# Reading a nanobody against TsaE, one swap at a time

The target is the tRNA threonylcarbamoyladenosine biosynthesis protein TsaE from Pirellulaceae.

Target sequence: MTTLTLSNIDLARLDKLASAIVAGFPSRAVIGLVGTLGAGKTTFTQALAAAMGIDPEDVTSPTFTLLSSYAARLPSGEIQLHHLDAYRIGDEDEFLELGVEELFEAPRSWTLIEWADRVESVLPTETLWITMEVDPAGGESPARIVTFASEDAVWRPALESLRRDAQSWGAVVR

Starting nanobody, numbered straight along the chain: QVQLVESGGGLVQVGGSLRLSCVVSGSISRLQPIGWYRQAPGKRREMVADIRPLNYLNYAGSVKGRFTISRDNAKKTSYLQMNNVKPEDTGVYYCRLAARYDYWGQGTQVTVSS

The predicted pose of the binder on its target:
Amino acid sequence: MTTLTLSNIDLARLDKLASAIVAGFPSRAVIGLVGTLGAGKTTFTQALAAAMGIDPEDVTSPTFTLLSSYAARLPSGEIQLHHLDAYRIGDEDEFLELGVEELFEAPRSWTLIEWADRVESVLPTETLWITMEVDPAGGESPARIVTFASEDAVWRPALESLRRDAQSWGAVVR
Amino acid sequence: QVQLVESGGGLVQVGGSLRLSCVVSGSISRLQPIGWYRQAPGKRREMVADIRPLNYLNYAGSVKGRFTISRDNAKKTSYLQMNNVKPEDTGVYYCRLAARYDYWGQGTQVTVSS
Repeated sequence: MTTLTLSNIDLARLDKLASAIVAGFPSRAVIGLVGTLGAGKTTFTQALAAAMGIDPEDVTSPTFTLLSSYAARLPSGEIQLHHLDAYRIGDEDEFLELGVEELFEAPRSWTLIEWADRVESVLPTETLWITMEVDPAGGESPARIVTFASEDAVWRPALESLRRDAQSWGAVVR
Repeated sequence: QVQLVESGGGLVQVGGSLRLSCVVSGSISRLQPIGWYRQAPGKRREMVADIRPLNYLNYAGSVKGRFTISRDNAKKTSYLQMNNVKPEDTGVYYCRLAARYDYWGQGTQVTVSS
């Protein structure tokens, strides 16, 4: 298990986090995004989209459409960003019927899944899990806590690089 | 109508043990993320332990090695085993389930006495 926890993530640091992720993550990724309503999952996705050259106003949670896809850019070149929302999925079979397994294996693609804990059993072991939380001790509009975890050690170099970057922004790192 | 009910709090001597339970009722298919927070008088509520995706167990540094979180999905219950308790562990302990909304229990008091 490889883990990283970043605290004190305000809006400015969220943009820095998105930029560091786009700069340092591989061109093929499956990312599970977990958090309650209002935790900032869509705001974070919009920050990633902006860092990848997508107009963030075009990115909304695909709660009813289930899947939206975008042409995106990493430093290594063009990729596809597939944005899914598993909140309304009735079971894992319904999720698989979206053709997601082909997305997981597609080169030069990111598959970003909101409410991914609802479909955990069908996600690949190399999935990177990102949990977003509002600091429960904070007041109105508090900073966020962002936790990264994966069973697959493939993420260790990317998360160690992110740890070093986050320290320079004034984020609290564990 | 999700409800979280904590039990098992009370008075415990320094160095002693206590086991907290949180029973979840209502229409919930997964107890994840689920965990425990605490609040001492005049202090901010702080995370104690939680269970995250991949059954990853996360602990506050102040309780690591002394407390153990667990979950029984069949009983829809989370447990916090508190061993070798210290005066600093005194406070109200809250169960939290982070589903569509954050659900919180009413809390159970733990008081550590010398």

Every structure and every ranking here was computed; no laboratory measurement of affinity stands behind any of them.

## CDR3 and its partners in CDR2

The first variant carried Asp102Val, a swap near the end of the binder's CDR3. It was inferior to the starting design by the score, so Asp102 stayed. The model did not place either version reliably against the target, so no contact can be credited or blamed. What is certain is the chemistry: a negatively charged side chain gave way to a greasy, branched one. Losing that charge may have hurt, but this is only an inference.

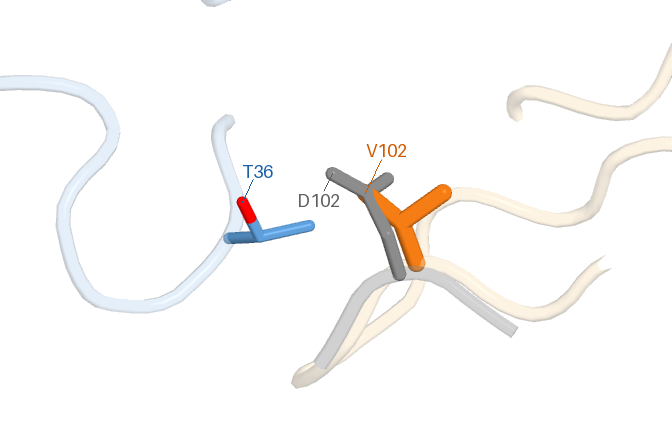
Close-up of Asp102Val near the target's Thr36, with the old side chain in gray, the new one in orange and the target in blue. In every panel, a dashed line is a polar contact in that particular model; the discussion ignores those that don't recur across predictions.

The next variant paired Leu54Arg in CDR2 with Ala99Asn in CDR3. The modelled interface deteriorated, and neither swap was kept. Again there was no trustworthy placement from which to read contacts. Arg54 replaced an oily side chain with a long, charged one, while Asn99 put a larger, polar group where a small methyl had been. A charge at position 54 may have been unwelcome, but the two swaps came together and their effects cannot be separated.

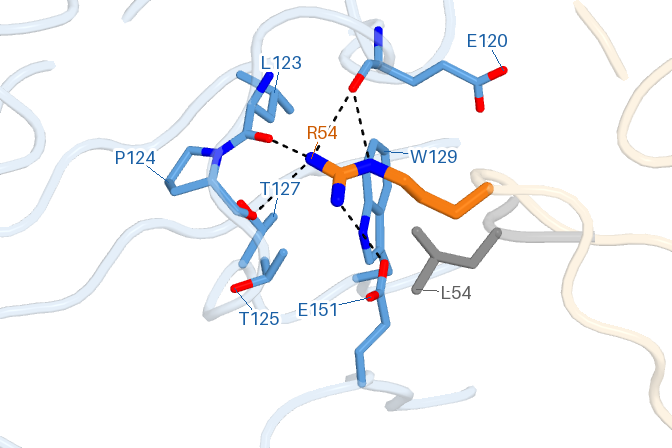
Close-up of Leu54Arg, with the target's Glu120, Trp129 and Glu151 among the residues drawn.

Arg100Tyr, in the middle of CDR3, came next. By the score it was level with the running best, and the design stayed as it was. The swap gave up a positive charge and gained an aromatic ring, two quite different side chains. The contacts of both were too uncertain to interpret. One possibility is that the ring made up for the lost charge, since either side chain is large enough to cover a broad patch of surface.

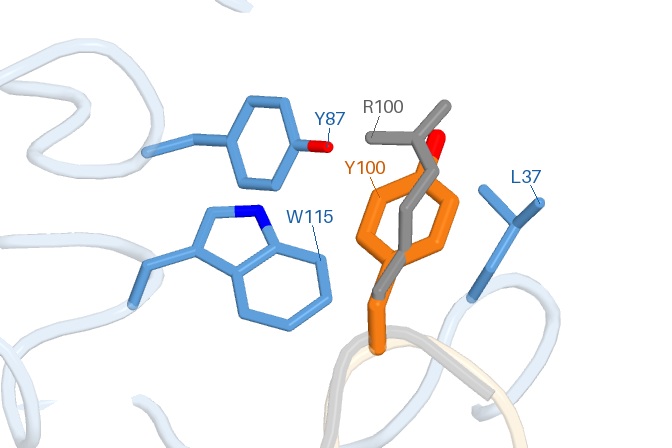
Close-up of Arg100Tyr beside the target's Leu37, Tyr87 and Trp115.

One residue along, Tyr101Lys exchanged an aromatic side chain for a flexible, positively charged one. This variant was inferior by the score, and Tyr101 remained. The predicted poses were not firm enough to show what either side chain touched. The plainest inference is that an aromatic ring suits this spot better than a mobile charge, which prefers to stay in water.

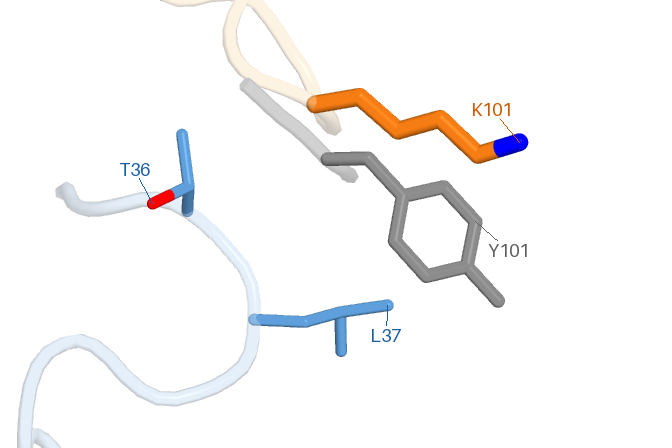
Close-up of Tyr101Lys beside the target's Thr36 and Leu37.

## CDR1 at Arg30, and the other two loops

Arg30Leu moved attention to CDR1, replacing a long, positively charged side chain with a shorter, oily one. The variant ranked below the running best, so Arg30 was retained. Its partners could not be read with any assurance at this stage. Leucine can neither carry a charge nor form a hydrogen bond through its side chain, so the loss of Arg30's polar character is a reasonable suspect.

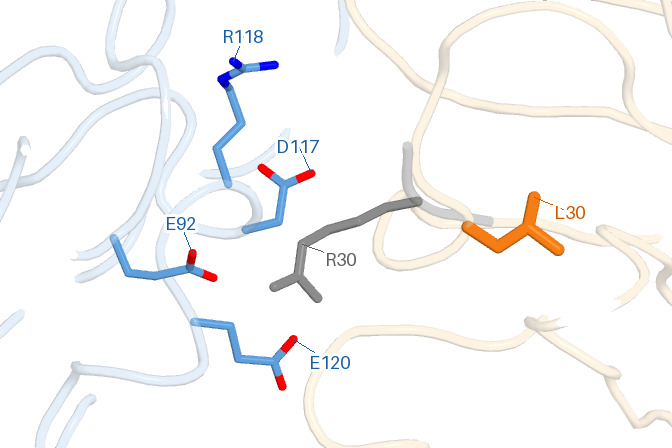
Close-up of Arg30Leu, with the target's Glu92, Asp117, Arg118 and Glu120 drawn.

Leu54His in CDR2 was then combined with Asp102Ala in CDR3. The pair made the modelled interface worse, and both were dropped. No reliable contacts were available before or after. Histidine is more polar than leucine, and alanine removes the charge of Asp102, as valine had done earlier. The result agrees with that earlier loss at position 102, but it cannot say how much each swap contributed.

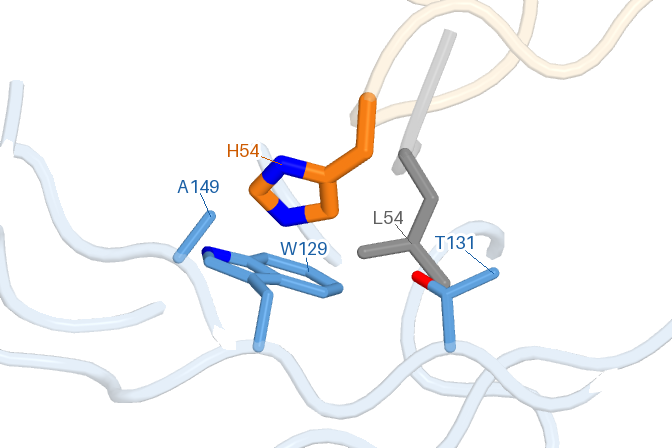
Close-up of Leu54His, with the old binder laid onto the new pose and the target's Trp129, Thr131 and Ala149 drawn.

Another pairing across the same loops joined Leu54Ser with Arg100Trp. It too was inferior by the score and was set aside. Serine is small and polar, so it offers far less oily surface than leucine; tryptophan is bulky and uncharged where arginine was charged. Either change could have mattered. With no dependable pose on either side of the comparison, the contacts leave the cause open.

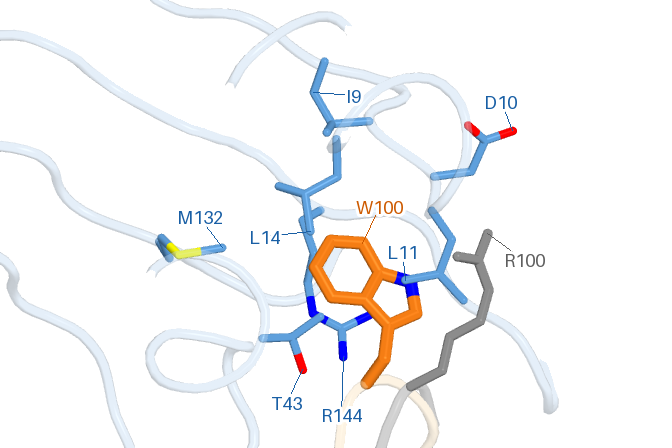
Close-up of Arg100Trp, with the old binder laid onto the new pose and target residues including Leu11, Leu14, Met132 and Arg144 drawn.

Tyr101Arg returned to the aromatic residue in CDR3, this time offering a larger positively charged side chain than lysine. The modelled interface deteriorated, and Tyr101 was kept once more. The contacts remained unresolved, but two different basic side chains had now both ranked below tyrosine here. That strengthens the inference that a positive charge is a poor replacement for the ring.

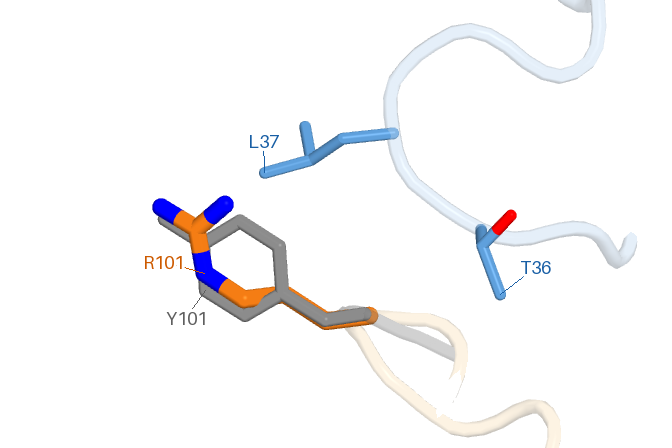
Close-up of Tyr101Arg beside the target's Thr36 and Leu37.

## CDR1 again, then along CDR2

Arg30Ser tested CDR1 with a small, polar, uncharged side chain. It came out inferior to the running best, which kept its arginine. Serine can form hydrogen bonds, unlike leucine, yet both swaps were predicted to be harmful. What they share is a shorter side chain without a positive charge, so reach, charge or both may matter. The uncertain pose could not settle which.

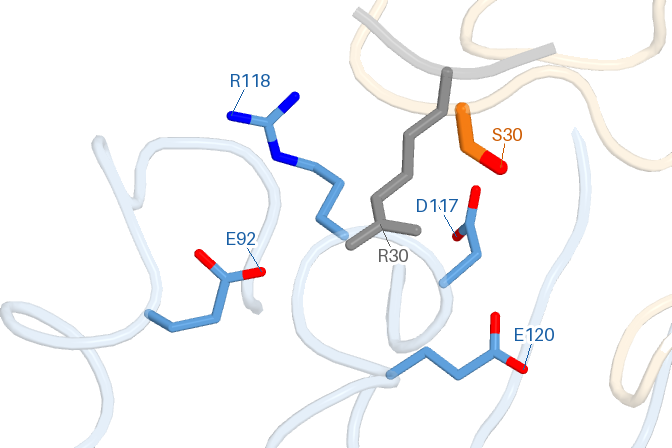
Close-up of Arg30Ser, with the target's Glu92, Asp117, Arg118 and Glu120 drawn.

Leu54Tyr changed only the CDR2 leucine, giving it an aromatic ring and a hydroxyl group. The score placed it below the running best, and Leu54 stayed. This is a cleaner test than the paired variants, because nothing else moved. Tyrosine is still partly oily, so a simple loss of greasy surface is not an obvious explanation; its greater bulk may be the problem. No secure contacts were available to check that idea.

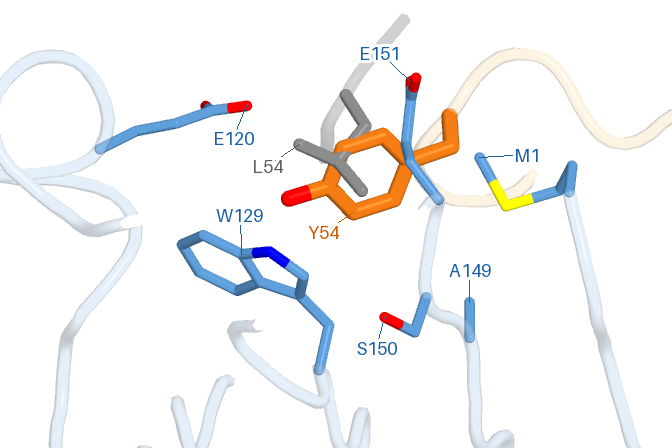
Close-up of Leu54Tyr, with the target's Met1, Glu120, Trp129, Ala149, Ser150 and Glu151 drawn.

Asn58Asp, farther along CDR2, swapped a neutral side chain for a negatively charged one of nearly the same size. The variant was far superior by the score and became the running best, so Asp58 was carried forward. Asn58 had no dependable contact to report, whereas Asp58 was modelled in a salt bridge with the target's Arg174. Opposite charges attract, which makes this pairing a sensible, though inferred, reason for the large gain.

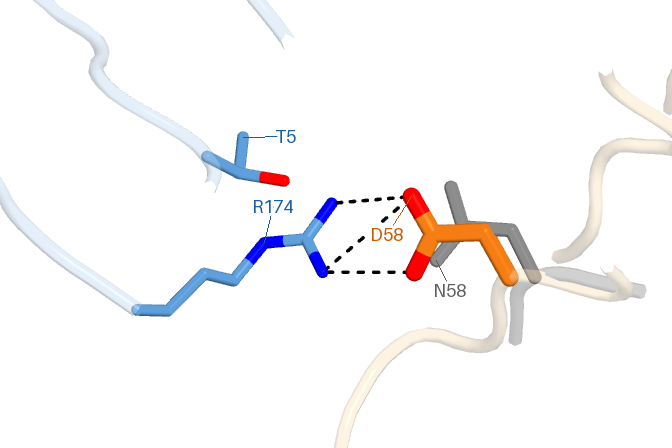
Close-up of Asn58Asp, with the target's Thr5 and Arg174 drawn.

On that new background, Leu54Tyr was joined by Tyr56Arg, also in CDR2. The modelled interface deteriorated badly, and neither swap was carried forward. In the running best, Leu54 packed against the target's Met1, Trp129, Ser150 and Glu151, while its backbone formed a hydrogen bond to Glu120. Tyr56 rested against Thr3. In the variant, neither new side chain had a position that could be trusted. Leu54Tyr alone had already ranked worse on the starting design, so it may have contributed here, but the share due to Tyr56Arg is unknown.

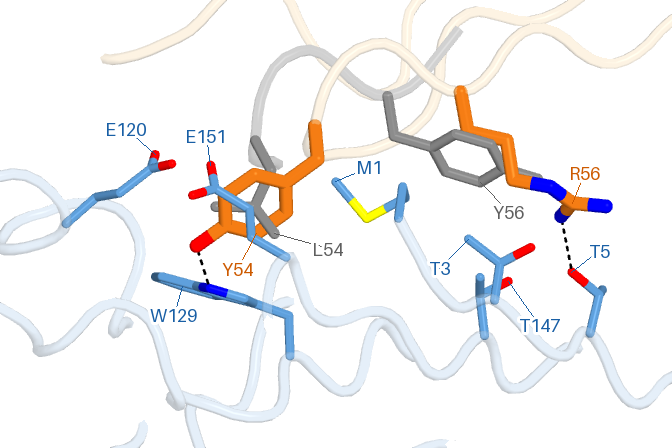
Close-up of Leu54Tyr and Tyr56Arg, with target residues including Met1, Thr3, Glu120 and Trp129 drawn.

## CDR1 together with its neighbours

The next variant combined Arg30Lys in CDR1 with Leu54Lys in CDR2. It was far inferior by the score, and both original residues stayed. The side chain of Arg30 had been making a hydrogen bond to the backbone of the target's Asp117 and a salt bridge with Glu120; Leu54 had its oily contacts around Met1 and Trp129. After the swaps, neither lysine was placed reliably. Lysine keeps the positive charge at position 30, so the more evident mismatch is a charged side chain in place of Leu54. Still, the pair was tested as one.

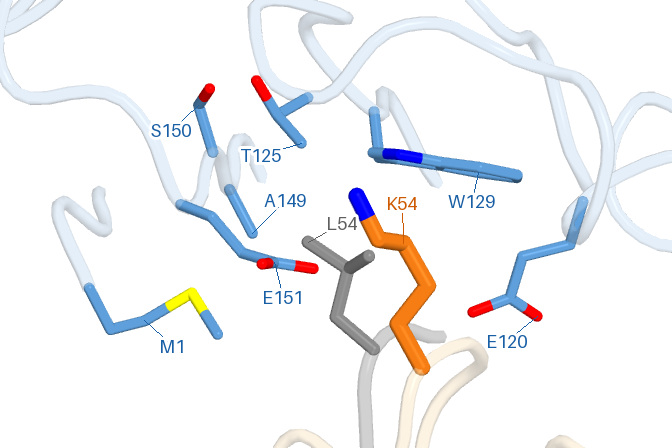
Close-up of Leu54Lys, laid onto the earlier design's pose, with target residues including Met1, Glu120, Trp129 and Ala149 drawn.

Arg30Gln was next paired with Arg100His in CDR3. This variant ranked worse than the running best and was not adopted. Besides Arg30's links to Asp117 and Glu120, the running best had Arg100 packed on the target's Leu37, Tyr87 and Trp115, with a hydrogen bond to Tyr87 and another between its own backbone and that of Leu37. None of these contacts could be confirmed for the replacements. Glutamine is neutral and cannot maintain a salt bridge with Glu120, a likely cost, although the histidine may also have played a part.

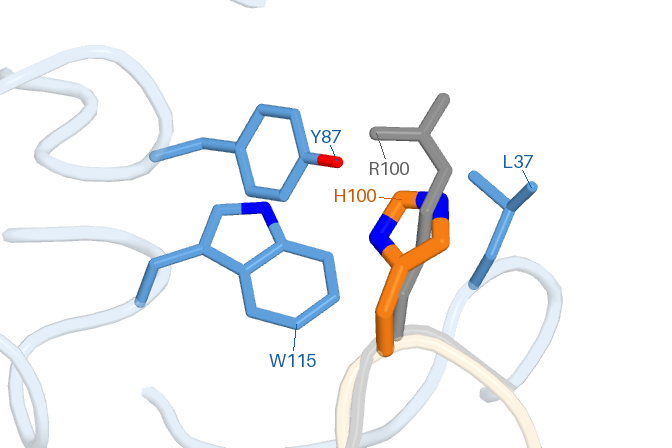
Close-up of Arg100His beside the target's Leu37, Tyr87 and Trp115.

## CDR2 at position 56, then CDR1 at position 32

Tyr56Asn replaced a large aromatic side chain in CDR2 with a compact, polar one. By the score it was far superior, and Asn56 joined Asp58 in the running best. The contacts do not explain the size of that gain: Tyr56 had packed on the target's Thr3, Asn56 packed on Met1 instead, and Arg100 in CDR3 lost its packing on Trp115. Perhaps the smaller side chain relieved crowding, but the contact list alone does not show it.

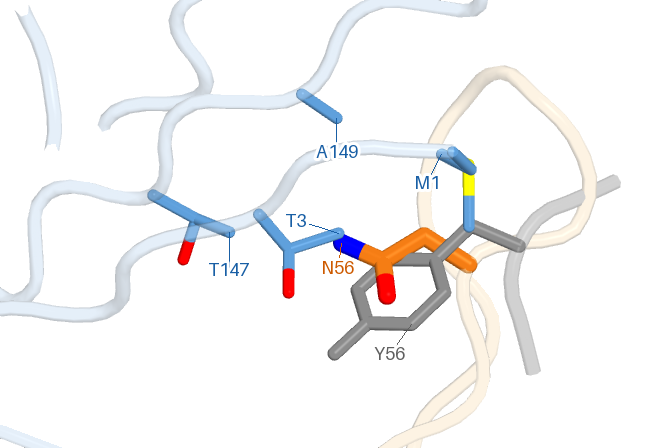
Close-up of Tyr56Asn, with the target's Met1, Thr3, Thr147 and Ala149 drawn.

Gln32His in CDR1 then came together with Asp58Glu in CDR2. The modelled interface improved, and both swaps were carried forward. Gln32 had formed a hydrogen bond to the target's Glu120; His32 formed one to Asp117 instead. Glu58 kept the salt bridge with Arg174 and also packed against it, which its extra length may have helped. Arg100 regained its packing on Trp115 as well. The gain was plain rather than large, and cannot be assigned to either swap alone.

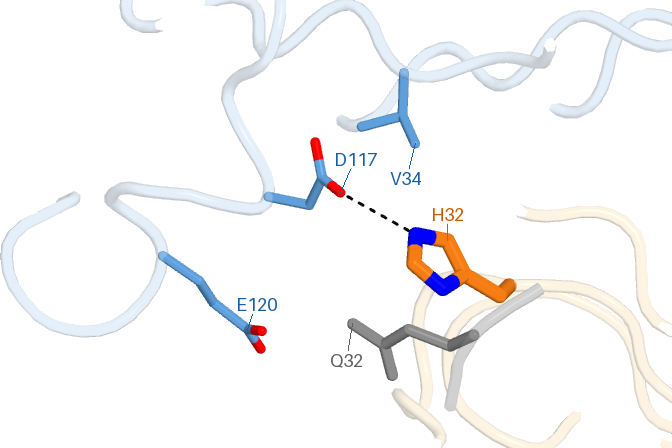
Close-up of Gln32His, with the target's Val34, Asp117 and Glu120 drawn.

## The finished binder

That last variant was the best design overall, ranked far above the starting one. It differs by three side chains: His32, Asn56 and Glu58.

Final nanobody: QVQLVESGGGLVQVGGSLRLSCVVSGSISRLHPIGWYRQAPGKRREMVADIRPLNNLEYAGSVKGRFTISRDNAKKTSYLQMNNVKPEDTGVYYCRLAARYDYWGQGTQVTVSS

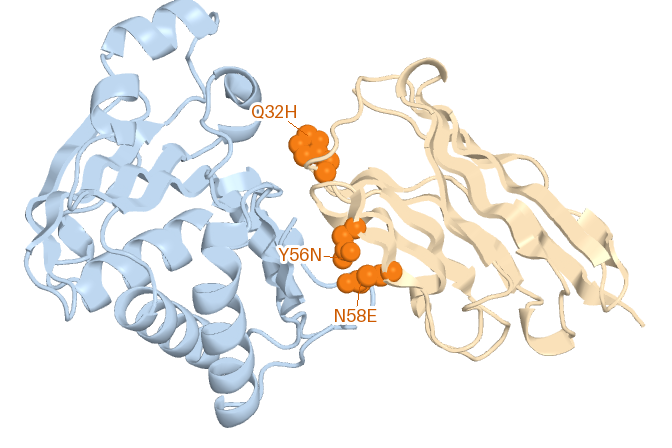
The whole final complex, with the target in pale blue, the binder in pale orange and His32, Asn56 and Glu58 as orange spheres.

## What this target wants from a binder

The predictions favor matching charge to charge around an oily centre. At position 58, an acidic side chain suits the target's Arg174: aspartate brought a large predicted gain on its own, and glutamate preserved the salt bridge. Avoid adding positive charge nearby, since the binder's Arg52 already lies close to Arg174, though it also pairs with the target's Glu133.

Keep arginine at position 30, where the final model pairs it with Glu120 and Glu151. Leucine and serine were each inferior there; glutamine and lysine were tested only alongside other swaps. Histidine at 32 is compatible with a hydrogen bond to Asp117, but its separate value is unproven.

Position 54 favors leucine, set among Met1, Trp129, Ala149 and Ser150. Tyrosine alone was inferior, and every polar or charged replacement fared poorly in a pair. At 56, compact, polar asparagine is preferred to tyrosine; arginine is doubtful, having failed only in company.

In CDR3, keep Tyr101 against Leu37 and avoid lysine or arginine there. Arg100 serves well beside Leu37, Tyr87 and Trp115, though tyrosine ranked about level on the starting design. Asp102 is also best left alone, even though the contacts do not reveal why.